# Side-chain swaps in a nanobody against barstar

The site on barstar, a bacterial barnase inhibitor, posed a problem of mixed chemistry: a largely helical surface on which hydrophobic side chains lay among both basic and acidic ones. A nanobody had to cover the former without leaving the charges poorly paired. Every structure here, and every gain, loss or tie, was a computational estimate rather than a measurement.

Target sequence: MRGSLDAFNDILGGGFGTPDNGWVLRWLNSELSRSALGYEATARRLQRLLRTCHPSNRPAIQVRLLRAEREEGATLFDEIVEIIRDHGPDPDQPQDGIRLELL

Starting nanobody: QVQLAETGGGLVQPGGARTLSCAASESVEVLSKVGWYRQAPGKPRELVAEIRSDGDTKYGDSLKGRFTISRDNAANTVNLQMNNLAPEDTALYYCNANKAGLLRTGDYWGQGTQVTVSS

The two are predicted to dock like this:
């Protein structure tokens, strides 16, 4: 999982085949994805992170897990959207970005 | 998306004290690290202090005795107490936070608050 996520972020950074005028990424059926990547999936991810994370991160991850169990905070869906939007158009270099459309 | 807002900057006389506060749009308890950086004109940005979620702290060289970082969970802020300020402490002070994310480490910055130490 961690390695494939790093590769995903590298591709969004324009490493492979990015057009000169940027990309439009269209996420079809995004509301179904939002439900599937909701708080249950988020809590499962946080439980895995607790087993593998550096001990100095455990307190923050534990609090985030408790919040996710109460349906609070950012979900997996929200974080994927944030990562994609971090690669969006820059006013200084508008041709080098990805616009995200949630359909 | 974590938004960070700094307050507490301004003009101070040499030898004076000042406390900067960083308010976060999420609970500071879910942030793996919150820190203060500063940048004076023409100089690189440098670490002032950071506090990790386990309470561990780190300070920039020669600042530990004068500067203290702390987290206030009730106020949802991370504060920098600066004592015995000198003209070389004049800088734009930025709050920075890392969030141990589900897919990546998030890195967030505030707009900065100016501290000016003048004789």
């Amino acid at each position: 999982m961690r390695g494939s996520l790093d590769a995903f972020n590298d591709i969004l950074g324009g490493g492979f085949g990015t057009p000169d005028n940027g990309w439009v990424l269209r996420w079809l059926n995004s509301e179904l994805s939002r439900s599937a990547l909701g708080y249950e999936a988020t809590a499962r991810r946080l439980q895995r992170l607790l087993r593998t994370c550096h001990p100095s991160n455990r307190p923050a991850i534990q609090v985030r897990l408790l919040r996710a169990e109460r349906e609070e905070g950012a979900t997996l869906f929200d974080e994927i959207v944030e990562i994609i939007r971090d690669h969006g158009p820059d006013p200084d270099q508008p041709q080098d970005g990805i616009r995200l459309e949630l359909l | 998306q974590v938004q960070l807002a700094e307050t507490g900057g301004g003009l101070v006389q040499p030898g004076g004290a000042r406390t900067l506060s960083c308010a976060a749009s999420e609970s500071v308890e879910v942030l793996s690290k919150v820190g203060w950086y500063r940048q004076a004109p023409g100089k690189p940005r440098e670490l002032v202090a950071e506090i990790r979620s386990d309470g561990d702290t780190k300070y920039g060289d020669s600042l530990k005795g004068r500067f203290t970082i702390s987290r206030d969970n009730a106020a949802n802020t991370v504060n920098l107490q600066m004592n015995n300020l000198a003209p070389e402490d004049t800088a734009l002070y930025y709050c920075n936070a890392n969030k141990a994310g589900l897919l990546r480490t998030g890195d967030y910055w505030g707009q900065g608050t100016q501290v000016t130490v003048s004789s």

Residues were numbered sequentially along each chain, not by an antibody scheme. Each mutant was built on the working design, the best so far, and compared with it.

## R52S

Binder R52, in CDR2, hydrogen-bonded to target S56. The mutant's predicted binding was on par with the working design. Serine hardly reached S56, but binder S53 gained a hydrogen bond to the target's A60 backbone. The arginine seemed dispensable, though the swap was not kept.

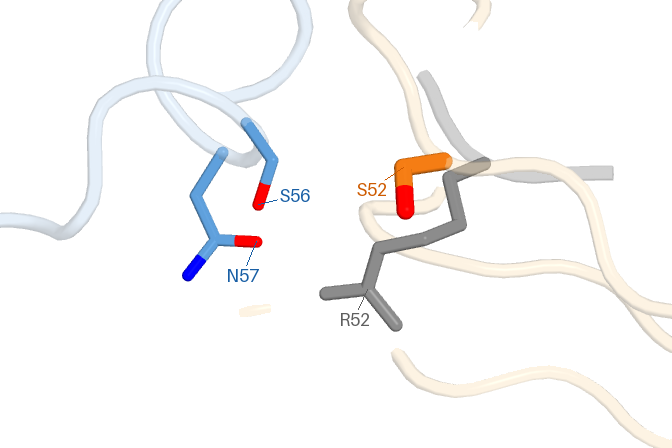
R52S near target S56 and N57, with the old side chain gray, the new one orange and target residues blue. These views use one predicted model apiece and draw its polar contacts as dashes; the text counts only contacts that most of the models share.

## G101F

Binder G101, in CDR3, only grazed target L49, R64 and E79. The modelled interaction lost a great deal of strength. Phenylalanine lay against E79, while binder A100 lost target I61 and binder L102 lost target T42 and R64. The ring probably pushed the loop out of its seat.

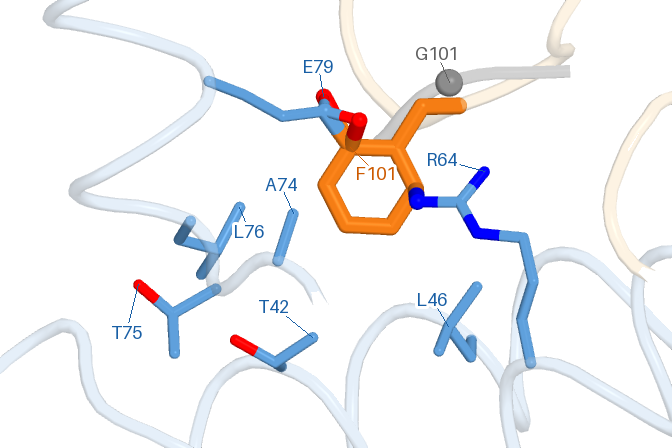
G101F amid target T42, L46, R64, L76 and E79.

## V30P

Binder V30, in CDR1, rested on target V63 and R64. Proline was predicted to make the nanobody bind far worse. It kept V63 but lost R64, and its constrained backbone may also have distorted the loop.

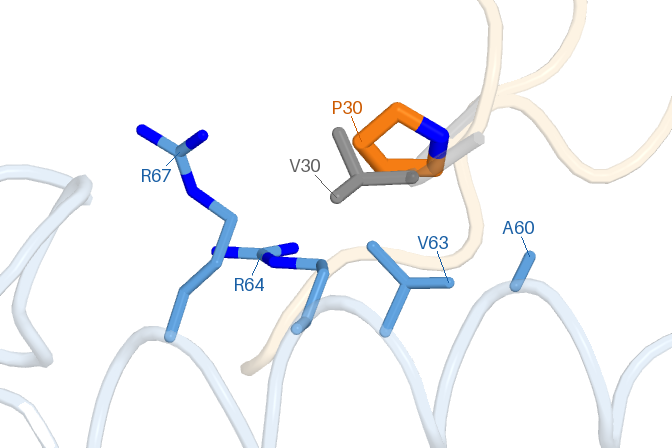
V30P beside target V63 and R64.

## R104D

Binder R104, in CDR3, formed salt bridges with target E82 and D86 and lay against I83. In the prediction, the mutant underperformed the working design. Aspartate merely brushed target N9, and binder Q1 and Y108 lost their hydrogen bonds to target E82. New hydrogen bonds from CDR2 evidently could not offset reversing the charge opposite an acidic patch.

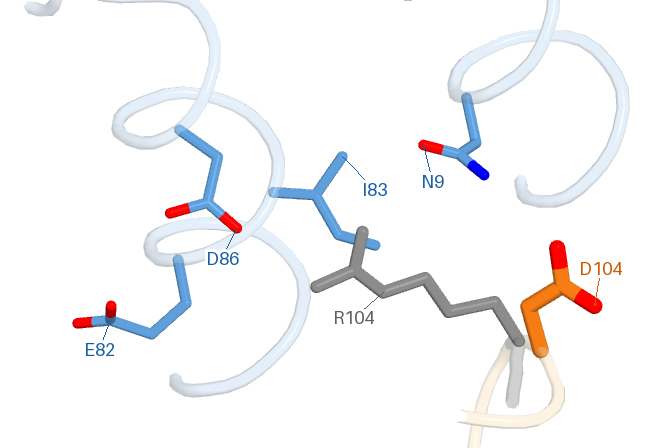
R104D with target N9, E82, I83 and D86.

## S53Y + D54L

In CDR2, binder S53 hydrogen-bonded to the target's S56 backbone and touched A60, while binder D54 leaned on S56. Computed binding was far weaker than the working design's. Both new side chains reached target P59, and tyrosine kept A60, but the S56 contacts vanished. Trading a polar fit for bulk probably hurt, though the pair could not be separated here.

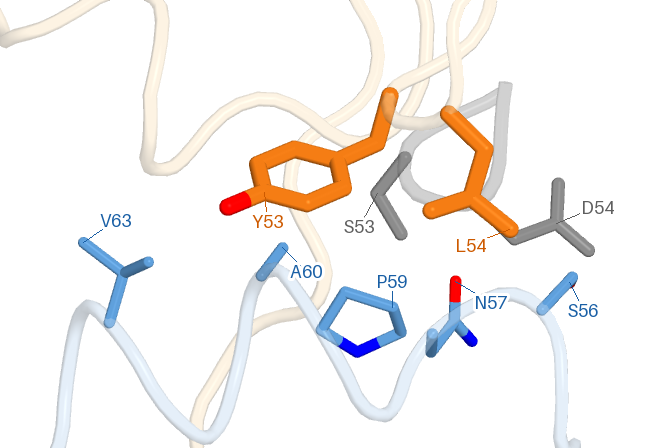
S53Y + D54L near target S56, P59 and A60.

## S53F

This swap replaced binder S53 alone, the partner of the target's S56 backbone and A60. It shifted predicted binding unfavorably. Phenylalanine covered target P59, A60 and V63, but the hydrogen bond disappeared, binder E29 lost V63 and binder D54 lost S56. As with tyrosine, a ring seemed to displace useful neighbors.

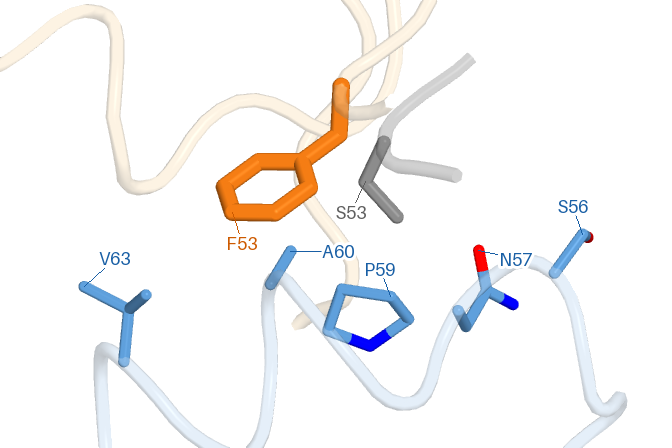
S53F with target S56, P59, A60 and V63.

## D54N + L102F

Binder D54 touched target S56. Binder L102, in CDR3, nestled among target T42, R45, L46, R64, L76 and E79, its backbone hydrogen-bonding to R45 and E79. The computed result was parity with the working design, which stayed unchanged. Asparagine added target P59 and a backbone hydrogen bond with S56. Phenylalanine kept leucine's packing partners but lost the R45 hydrogen bond. The pocket apparently accepted a ring, although opposing effects could have cancelled.

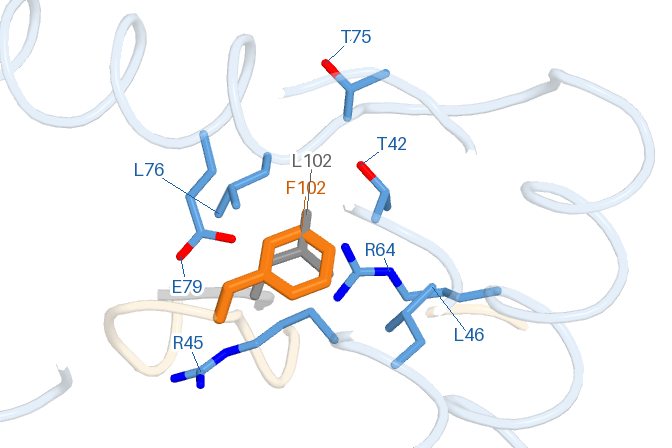
L102F among target T42, R45, L46, R64, L76 and E79.

## G101L + L103D

Binder G101 made only glancing contacts, whereas binder L103, also in CDR3, sat against target L5, L76, E79, I80 and I83 and made a backbone hydrogen bond to E79. The predicted interaction weakened sharply. L101 touched E79, and binder L102 again lost target T42. D103 kept only L5 of the old partners and hydrogen-bonded to the target's D6 backbone, close to that residue's like charge. Crowding at 101 and lost hydrophobic burial at 103 were both plausible causes.

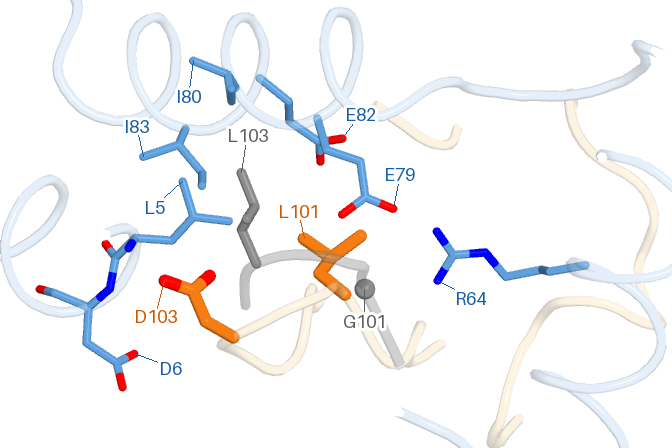
G101L + L103D with target L5, D6, E79, I80 and I83.

## S32N

Binder S32, in CDR1, scarcely met target N57 and A60. With asparagine, the nanobody was expected to bind about the same, and the swap was dropped. N32 settled against N57, but binder A100 lost target I61 and binder Y108 lost target E82, perhaps an even trade.

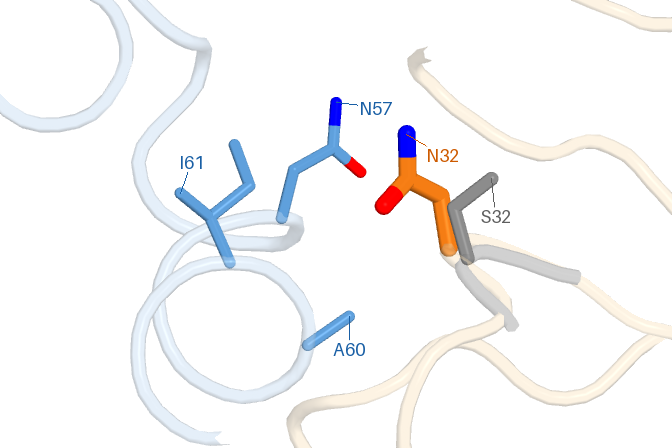
S32N near target N57, A60 and I61.

## G106Y

Binder G106, in CDR3, had no lasting contact with the target. The mutant outperformed the working design in the model and took its place. Tyrosine lay against target E79 and hydrogen-bonded to it, a natural pairing for a hydroxyl-bearing ring and a carboxylate. CDR2 also gained backbone hydrogen bonds to target S56 and A60, while binder Y108 let go of target E82. Filling an unused position probably outweighed that loss.

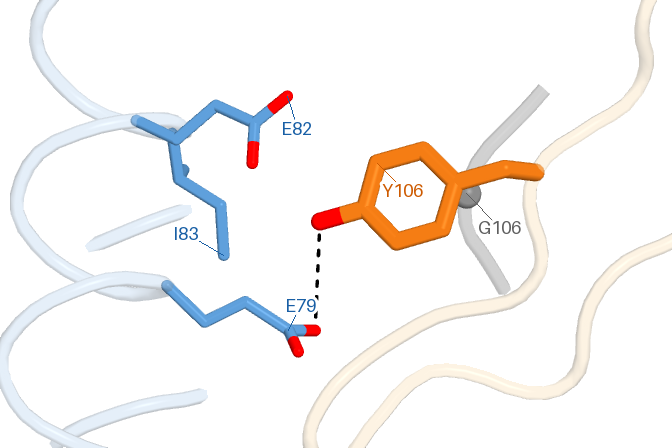
G106Y beside target E79, E82 and I83.

## L102P + L103V

Binder L102 filled its pocket, which now included target T75, and binder L103 covered the patch around target L76, I80 and I83. Predicted binding fell below that of the working design. Proline lost target T42, R64 and T75, valine lost L76 and I80, and neither kept its backbone hydrogen bond to E79. Both were probably too short, and proline has no backbone NH to donate, but their shares of the loss were unresolved.

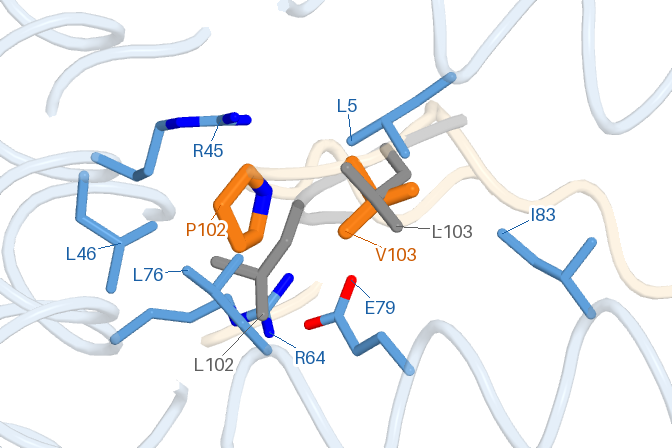
L102P + L103V with target R45, L46, L76, E79 and I83.

## V30I + D56T

Binder V30 rested on target V63 and R64, and binder D56, in CDR2, had no persistent target contact. Together the swaps left computed binding about where it was, and neither was kept. Isoleucine held the same partners and threonine found none, consistent with the tie.

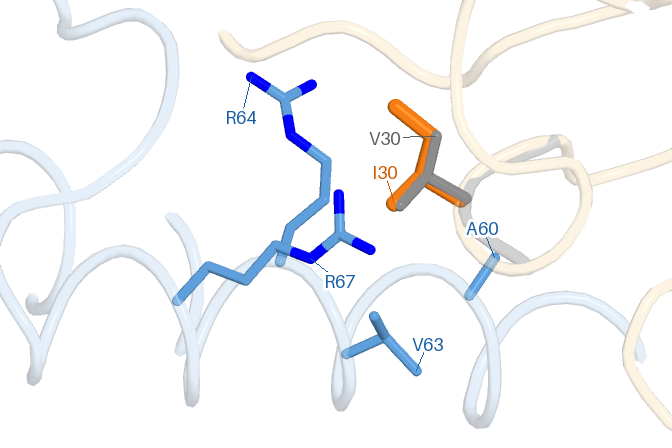
V30I near target A60, V63, R64 and R67.

## R52S

In the design carrying Y106, binder R52 leaned on target S56. The comparison again gave predicted parity, so arginine stayed. Serine barely reached S56, suggesting that this contact contributed little in either background.

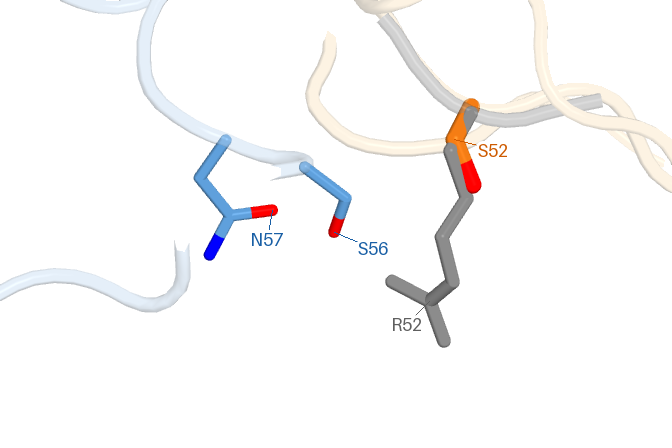
R52S beside target S56 and N57.

## V30I

Binder V30, against target V63 and R64, was now swapped alone. The modelled interaction kept roughly its strength, and valine was retained. Isoleucine touched the same residues, its extra carbon apparently finding nothing new to bury.

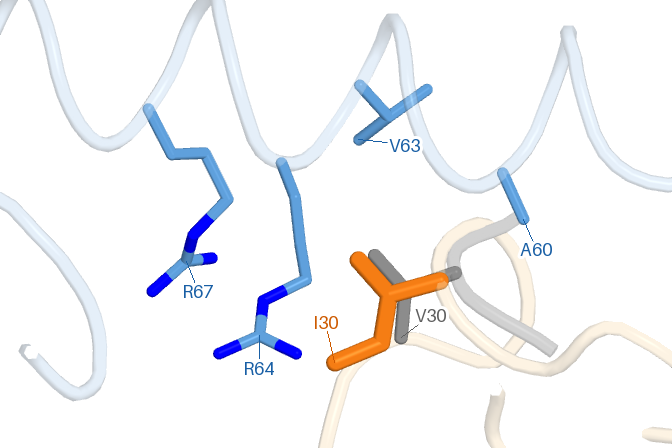
V30I with target V63 and R64.

## K99L + A100I

In CDR3, binder K99 held its positive charge near target R64, and the backbone of binder A100 hydrogen-bonded to that arginine. The pair was predicted to make the nanobody bind better, and the mutant became the working design. L99 only skimmed R64, while I100 gave up the hydrogen bond and fitted against target N57 and I61. Relief of charge repulsion and added hydrophobic contact could each have helped; neither swap was tested alone.

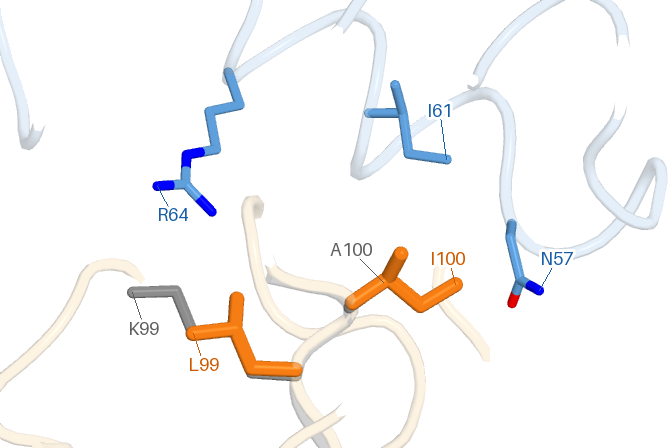
K99L + A100I with target N57, I61 and R64.

## Y106G

Binder Y106 lay against target E79 and hydrogen-bonded to it. The reversion underperformed the working design in the calculation. Glycine made no stable contact, and a new backbone hydrogen bond from binder I100 to target R64 did not compensate. This supported a contribution from the tyrosine itself, which stayed.

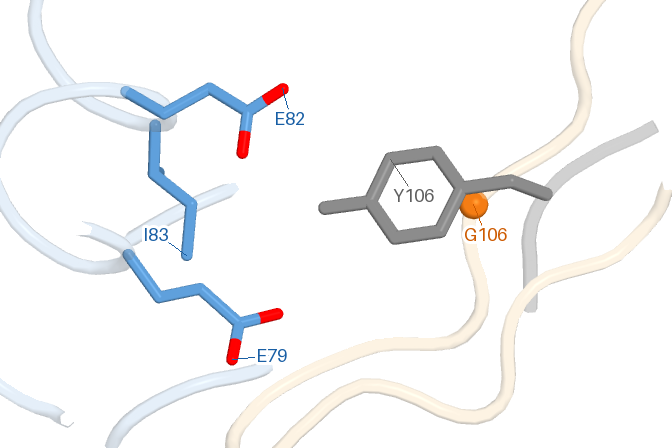
Y106G near target E79, E82 and I83.

## V30I

Binder V30 still met target V63 and R64, now in the design carrying L99 and I100. Predicted binding was about level with the working design, and the swap was not adopted. The partners were unchanged, so either branched side chain seemed to suit the position.

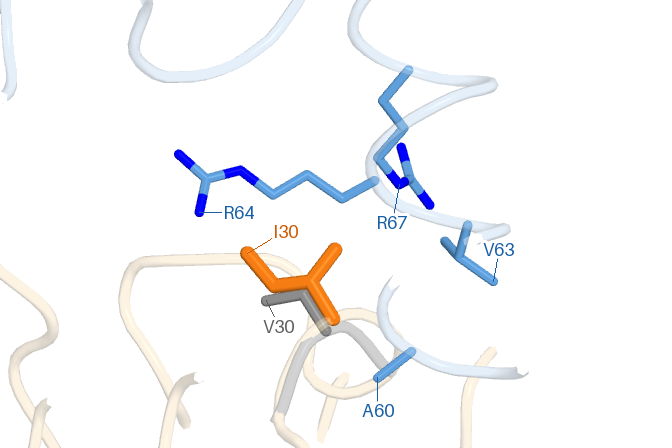
V30I beside target A60, V63, R64 and R67.

## What the predictions favored

The best design carried K99L + A100I + G106Y. It was predicted to bind far better than the starting nanobody, with a confidently modelled interface.

Final nanobody: QVQLAETGGGLVQPGGARTLSCAASESVEVLSKVGWYRQAPGKPRELVAEIRSDGDTKYGDSLKGRFTISRDNAANTVNLQMNNLAPEDTALYYCNANLIGLLRTYDYWGQGTQVTVSS

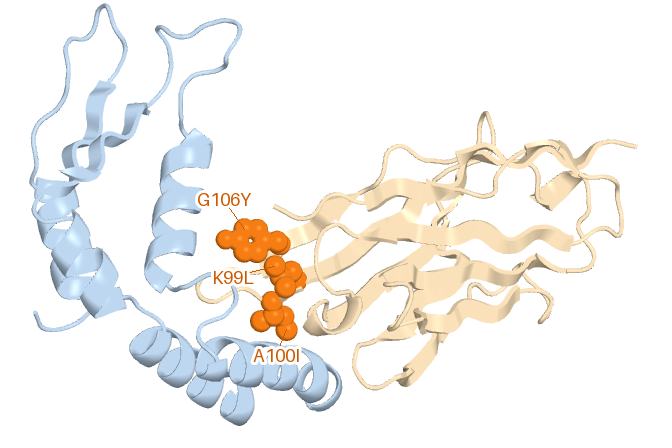
The final complex, with the target pale blue, the binder pale orange and side chains that differ from the start as orange spheres.

CDR3 carried most of the interface. The predictions favored large hydrophobic side chains at binder 102 and 103: leucine, or possibly phenylalanine, in the pocket around target L46 and L76, then leucine against target I80 and I83, both with backbone hydrogen bonds to target E79. Glycine suited binder 101, arginine at 104 answered target D86, and tyrosine at 106 engaged target E79. Leucine and isoleucine at binder 99 and 100 were favored as a pair, near target R64 and I61. Outside CDR3, binder 30 took valine or isoleucine against target V63 and R64, and a small hydrogen-bonding serine suited binder 53.

The predictions argued against bulk at binder 101, aromatic rings at 53, proline at 30 and an acid at 104. From combined swaps, they more tentatively discouraged shortening 102 and 103, charging 103, or keeping a positive charge beside target R64.